# Changing a minibinder against a parabasalid protein-tyrosine-phosphatase

The binder covers a patch of helices, strands and loops on a protein-tyrosine-phosphatase from Parabasalia. Aromatic and aliphatic side chains make up much of this surface, with polar and charged groups among them.

Target sequence: MKKQILPQEDAEFQSQFLEPPDFFGIVTDKIFRCGALSPTHFSFLDLYSFKTVLFLGDDSPHPRITEYFNNREISYIRIPTRSNTNRILWRTQLDELVKMTLQYILDNDNLPVLISSPSELLVCTVIGCLRRLQKWNVSSILDEFRRFSSEIPQTQNINYVELFDFDLIEIPENSFLNGA

Starting minibinder, 93 residues: SDDDEEVVEIVQKLKRSIKGLIIVKDHAYEIASKNGDDDALKATKELEKELDAAIDEFYDLLANGEATIKTLRNIVRQLYSIYLRFKKILQSR

Predicted structure:
Amino acid sequence: MKKQILPQEDAEFQSQFLEPPDFFGIVTDKIFRCGALSPTHFSFLDLYSFKTVLFLGDDSPHPRITEYFNNREISYIRIPTRSNTNRILWRTQLDELVKMTLQYILDNDNLPVLISSPSELLVCTVIGCLRRLQKWNVSSILDEFRRFSSEIPQTQNINYVELFDFDLIEIPENSFLNGA
Amino acid sequence: SDDDEEVVEIVQKLKRSIKGLIIVKDHAYEIASKNGDDDALKATKELEKELDAAIDEFYDLLANGEATIKTLRNIVRQLYSIYLRFKKILQSR
């Protein structure tokens, strides 16, 4: 007998696989991180009730990604890198990205939040700066950074986190950093 | 053959599902411990035992050359049942 899976049976079976996005992790109780999203991750994401998804990147969202979040009333917010053709960001571009991203994360009204990017380094940089605001020691921040990135050294992003300027960020009154 | 390729694909997907469920289990422990929720801790411990048993069964199938579409579908169902119970724990807080 020719082995052909009926469309309905195959779709039901495939929906039972639970594939986390690459570099998926819990930053805090209500703050999550991952790499690039694809439809294969939807069953896994259904474990969580995100209010906001922050996409760090310049690509337009795939229609299936947009539909998934819209159907669940999850806000999908794109934060552009403002890079032309080079994935390496200048200090001012990185300042803008980090500022915009942290302003969303630090506002409790946006939580629970998922931070996603095809660039693991952008996510690592933003979370590293968040850990600076949380007063983590540098060695702990760097251990987390390396755990969620490839093994290719990225001195620029690490230096940015180590030298992060707290004055860049205005912490909202209702932020979890203010005990809210 | 087509069957061999399908088995390989299912095995790779199961490895990713197991990795995901381990992340979920660790998260459930963290929340239950932070909240002092003894009922959630007990439920998570029971699910961890079931997850570990399913993982052991999965790798035993691979090691013994017994990974077939039928045996692997049984593993998928076990993991999916565990997922639904973790989902209930995570979403009841």

The binder meets the target through helices 1 and 3. All structures and binding changes described here come from computation, not measurement. Each candidate is compared with the baseline, the best design so far, and its change is carried forward only if predicted binding improves.

## p.Arg93Tyr

The p.Arg93Tyr change does essentially nothing to predicted binding. Neither arginine nor tyrosine keeps a lasting hold on the target from this loop position at the binder's C terminus.

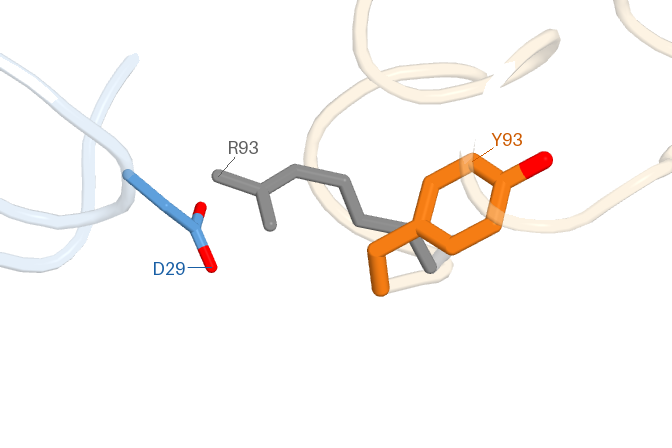
The p.Arg93Tyr change near target Asp29, with the old side chain gray, the new one orange and the target residue blue. Only one of the repeated predictions is pictured each time, with dashes for its possible hydrogen bonds; the text goes by what most predictions agree on, which may be fewer bonds.

## p.Leu14Val

Should the binder carry p.Leu14Val, its affinity is expected to hold steady. Leucine in helix 1 rests against target Phe17, which the shorter valine hardly reaches. A new salt bridge between binder Arg73 and target Asp10 may offset the loss.

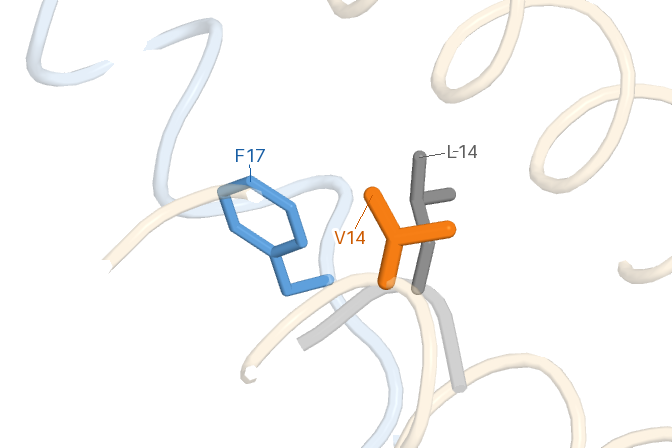
The p.Leu14Val change beside target Phe17.

## p.Ser17Ile

Here p.Ser17Ile keeps modelled binding steady. Serine in helix 1 touches target Leu18 and hydrogen-bonds to its backbone. Isoleucine gives up that bond but lies against target Phe17, Leu18 and Glu19. Nearby, binder Lys13 gains contact with target Glu19, while binder Leu14 and Leu21 lose their packing. The gains and losses appear to cancel.

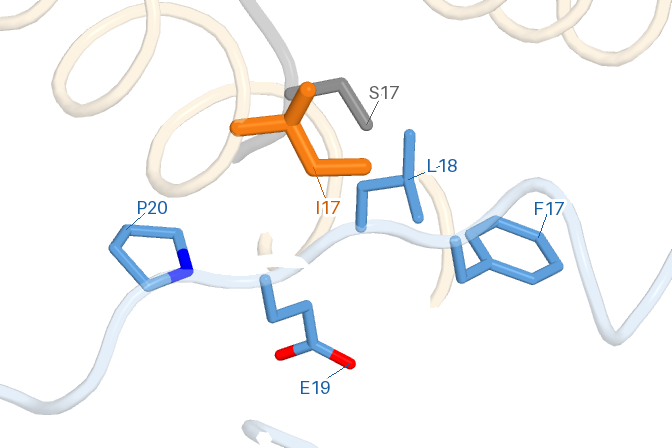
The p.Ser17Ile change with target Phe17, Leu18, Glu19 and Pro20.

## p.Val24Lys

The p.Val24Lys change is predicted to weaken binding greatly. Valine in helix 1 nestles against target Phe44 and Leu47. Lysine trades Phe44 for target Tyr48 and hydrogen-bonds to the Leu47 backbone. Binder His27 and Gln91 lose hydrogen bonds, although salt bridges form elsewhere. Placing a charge among hydrophobic side chains probably costs more than the new contacts repay.

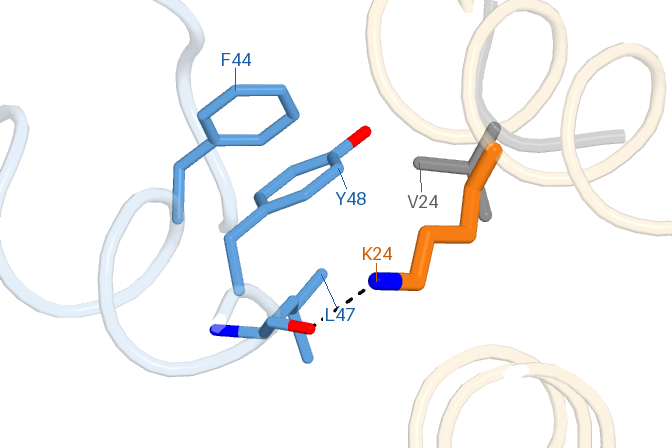
The p.Val24Lys change among target Phe44, Leu47 and Tyr48.

## p.Ile31Tyr

Checked in silico, p.Ile31Tyr looks like a downgrade. Isoleucine in helix 1 only grazes target Asp29, and tyrosine finds no stable partner. So small a difference in contacts does not explain the decline.

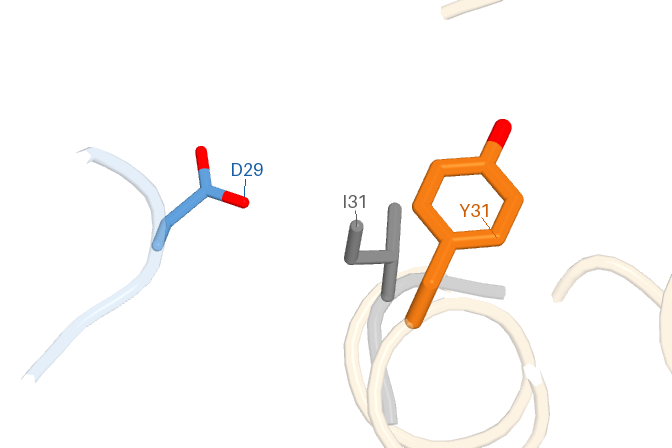
The p.Ile31Tyr change near target Asp29.

## p.Lys13Tyr

When p.Lys13Tyr enters the baseline, predicted binding declines. Lysine in helix 1 lies along target Phe17 and hydrogen-bonds to target Gln14. Tyrosine keeps the packing but loses the bond, and binder Leu14 also parts from Phe17. A flexible chain with a polar tip seems better suited to serving both target residues than a rigid ring.

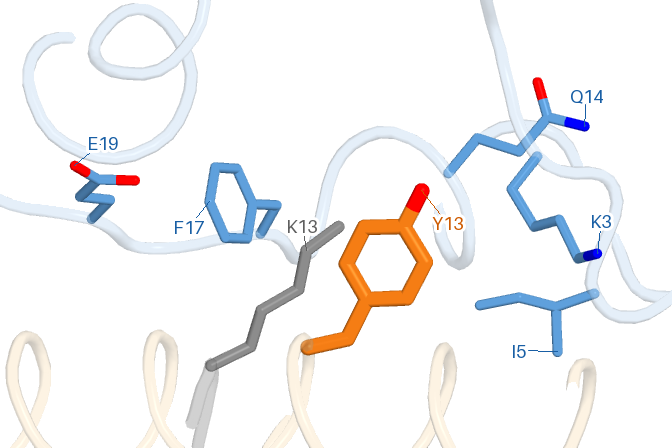
The p.Lys13Tyr change with target residues including Gln14, Phe17 and Glu19.

## p.Leu79Phe

Relative to the baseline, p.Leu79Phe has essentially no effect on computed binding. Both leucine and phenylalanine merely brush target Leu18 from helix 3, so the larger side chain adds little to the interface.

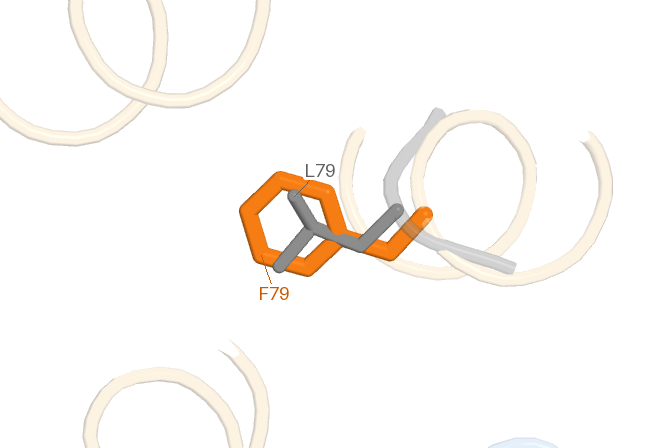
The p.Leu79Phe change, with no target residue close enough to be drawn.

## p.Asp3Val

If the binder carries p.Asp3Val, its predicted affinity stays level. At the start of helix 1, neither aspartate nor valine engages the target consistently, which is probably why losing the charge matters little.

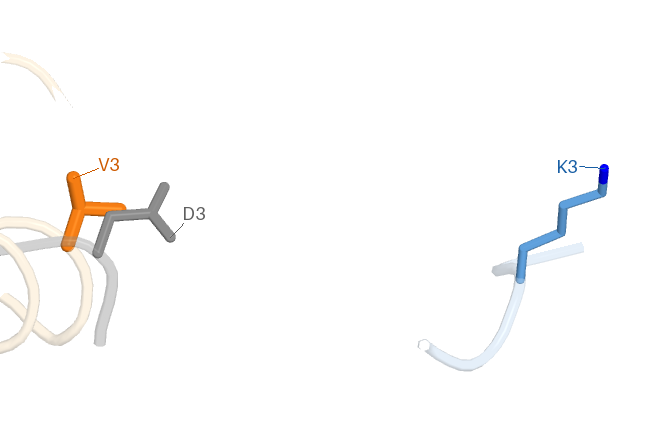
The p.Asp3Val change near target Lys3.

## p.Gly20Val

Here p.Gly20Val sharply lowers modelled binding. Glycine in helix 1 lightly touches target Pro20 and Phe44, whereas valine presses against both, as well as target Leu18 and Glu19. Binder Lys87 gains contact with target Asp46, but binder Ser17, Ile23 and Val24 lose their packing against target Leu18, Phe24 and Phe44, respectively. Valine probably acts as a wedge where glycine, lacking a side chain, lets the helix lie close.

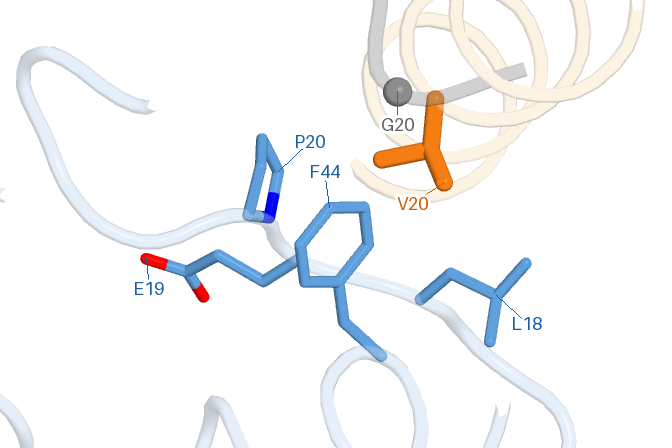
The p.Gly20Val change among target Leu18, Glu19, Pro20 and Phe44.

## p.Asp3Gln

The p.Asp3Gln change is predicted to leave binding unchanged. Glutamine, like aspartate and valine, makes no persistent target contact from this end of helix 1.

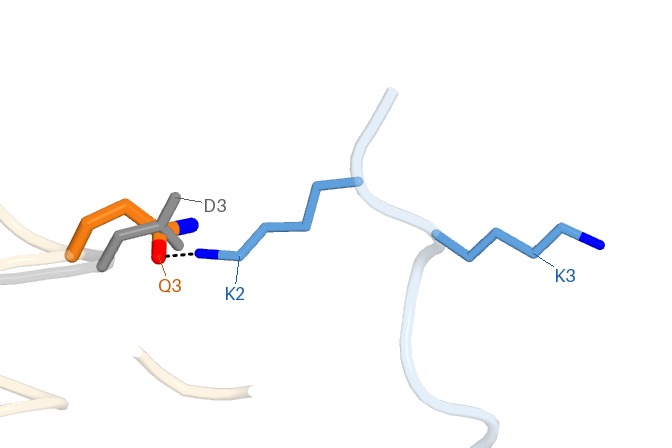
The p.Asp3Gln change near target Lys2 and Lys3.

## p.Ile10Leu

Examined computationally, p.Ile10Leu looks like a step down. Isoleucine in helix 1 spans target Phe13 and Phe17, while leucine reaches only Phe17. Binder Val76 also loses contact with target Gln16. Because isoleucine and leucine are isomers, the position of the branch likely determines the fit against these rings.

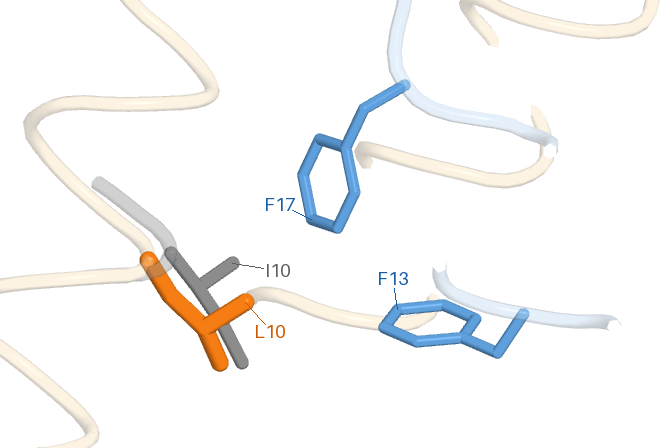
The p.Ile10Leu change beside target Phe13 and Phe17.

## p.Arg93Glu

When p.Arg93Glu is introduced, computed binding holds steady. The terminal side chain reverses its charge but has no stable target partner before or after.

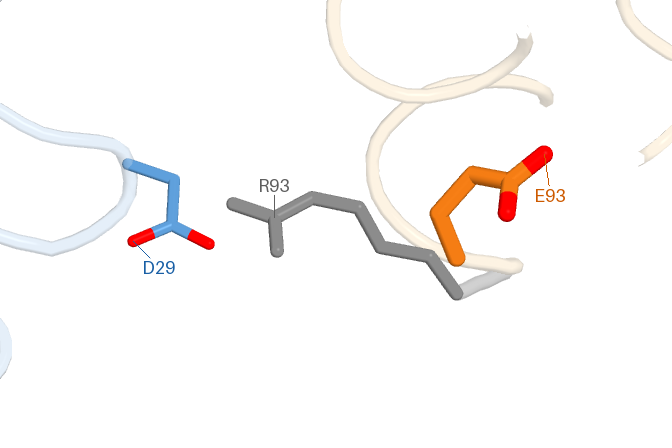
The p.Arg93Glu change near target Asp29.

## p.Tyr80Leu

The p.Tyr80Leu change makes essentially no difference to predicted binding. Leucine in helix 3 leans on target Gln16 as tyrosine does, suggesting that the ring is dispensable. Binder Lys13 gains a salt bridge to target Glu19 and binder Tyr83 a hydrogen bond to the target Leu47 backbone, while binder Leu21 loses target Leu18. The starting design remains the baseline.

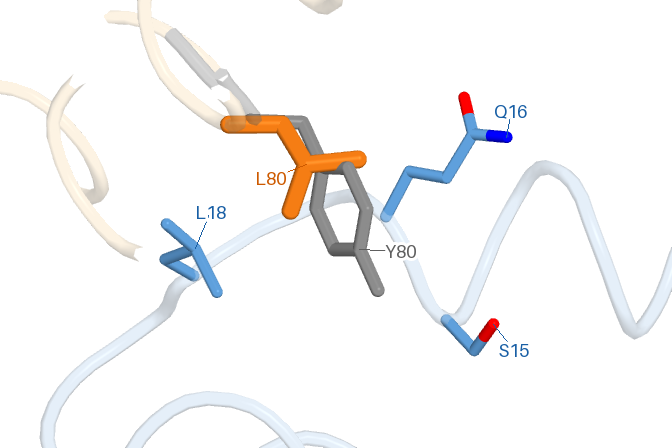
The p.Tyr80Leu change with target Ser15, Gln16 and Leu18.

## p.Arg16Lys

Should the binder carry p.Arg16Lys, its affinity is expected to rise. From helix 1, both arginine and lysine lie against target Glu19 and form a salt bridge with it. A positive charge suits this acidic partner, but the contacts do not explain the preference for lysine. This candidate becomes the baseline.

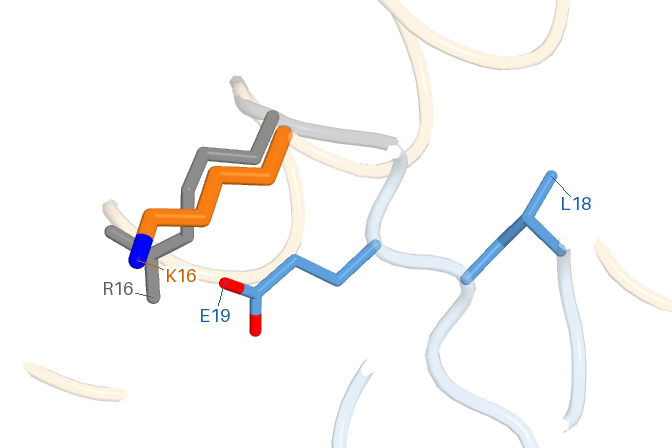
The p.Arg16Lys change beside target Leu18 and Glu19.

## p.Ser17Thr

Here p.Ser17Thr raises modelled binding. In this baseline, serine in helix 1 touches target Leu18 and hydrogen-bonds to its backbone through both side chain and main chain. Threonine preserves all of this. Like the isoleucine tried earlier, it branches at the beta carbon, but it retains a hydroxyl, so it may improve the fit without sacrificing a bond. The change joins p.Arg16Lys in the baseline.

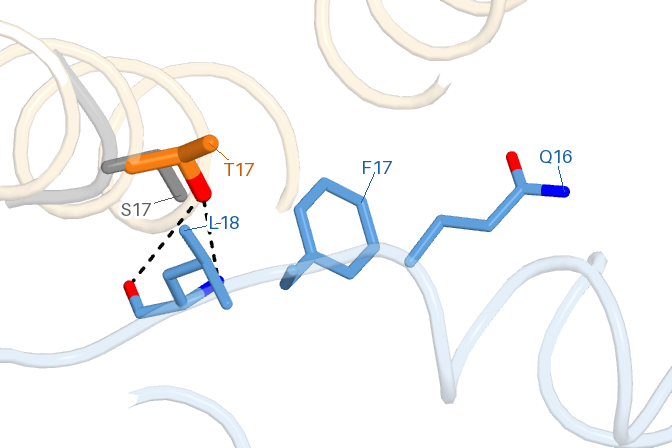
The p.Ser17Thr change with target Gln16, Phe17 and Leu18.

## p.His27Val

The p.His27Val change is predicted to strengthen binding. Histidine in helix 1 contacts target Ile26, Phe32 and Tyr48, and hydrogen-bonds to Tyr48. Valine keeps only Ile26. However, binder Ile23 now reaches target Phe44, and binder Glu30 and Ile31 settle against target Ile26. The smaller side chain may let this stretch of helix sit more snugly. This change is also kept.

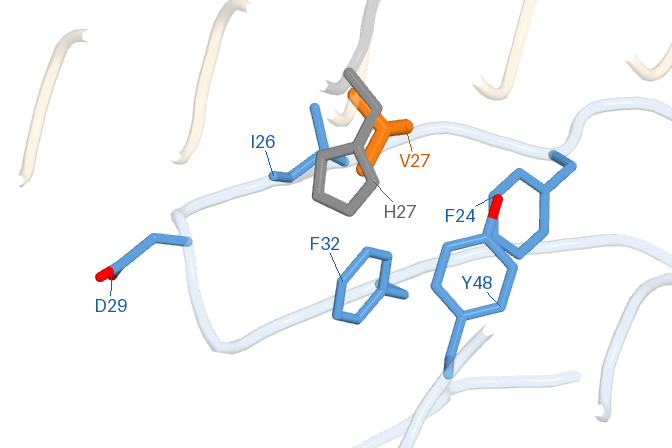
The p.His27Val change with target Phe24, Ile26, Asp29, Phe32 and Tyr48.

## p.Arg16Lys/p.Ser17Thr/p.His27Val

The best design combines these three changes in helix 1. Its predicted binding is far better than that of the starting design, and its interface is modelled with confidence.

Final sequence: SDDDEEVVEIVQKLKKTIKGLIIVKDVAYEIASKNGDDDALKATKELEKELDAAIDEFYDLLANGEATIKTLRNIVRQLYSIYLRFKKILQSR

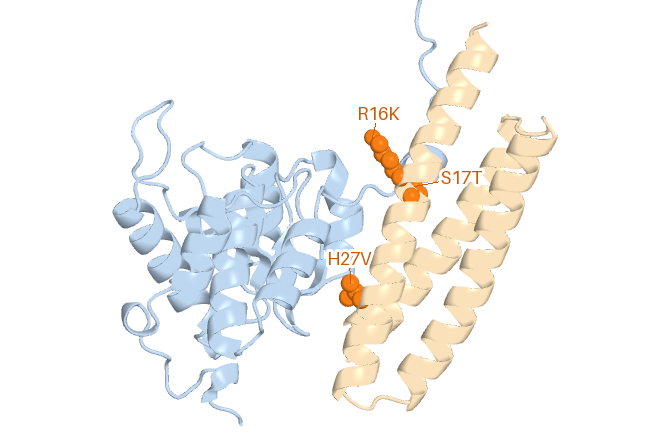
The final complex, with the target pale blue, the binder pale orange and the side chains of p.Arg16Lys/p.Ser17Thr/p.His27Val as orange spheres.

## What this target wants from a binder

The predictions favor a closely fitting helix 1 with hydrophobic side chains of the appropriate shape. Binder Ile10 spans target Phe13 and Phe17, binder Ile23 and Val24 cover the region around target Phe44, and a compact valine at binder position 27 faces target Ile26. Glycine at binder position 20 appears to leave room for this approach.

The favored polar residues each have a specific partner. Binder Lys13 hydrogen-bonds to target Gln14, binder Lys16 pairs with target Glu19, and binder Thr17 offers a hydroxyl to the target Leu18 backbone.

Helix 3 supplies further packing, including binder Val76 against target Phe13 and Phe17, and binder Tyr83 against target Leu18 and Leu47, although no candidate tests these two positions. Binder positions 3, 14, 79, 80 and 93 tolerate the changes tried without benefit, but Arg93 forms a salt bridge with target Asp29 in the final design and may be less free to vary there.

The predictions argue most strongly against added bulk at binder position 20 and a positive charge at 24. They also disfavor leucine at 10 and tyrosine at 13 or 31. On this surface, a side chain is best judged by its neighbors' contacts as well as its own.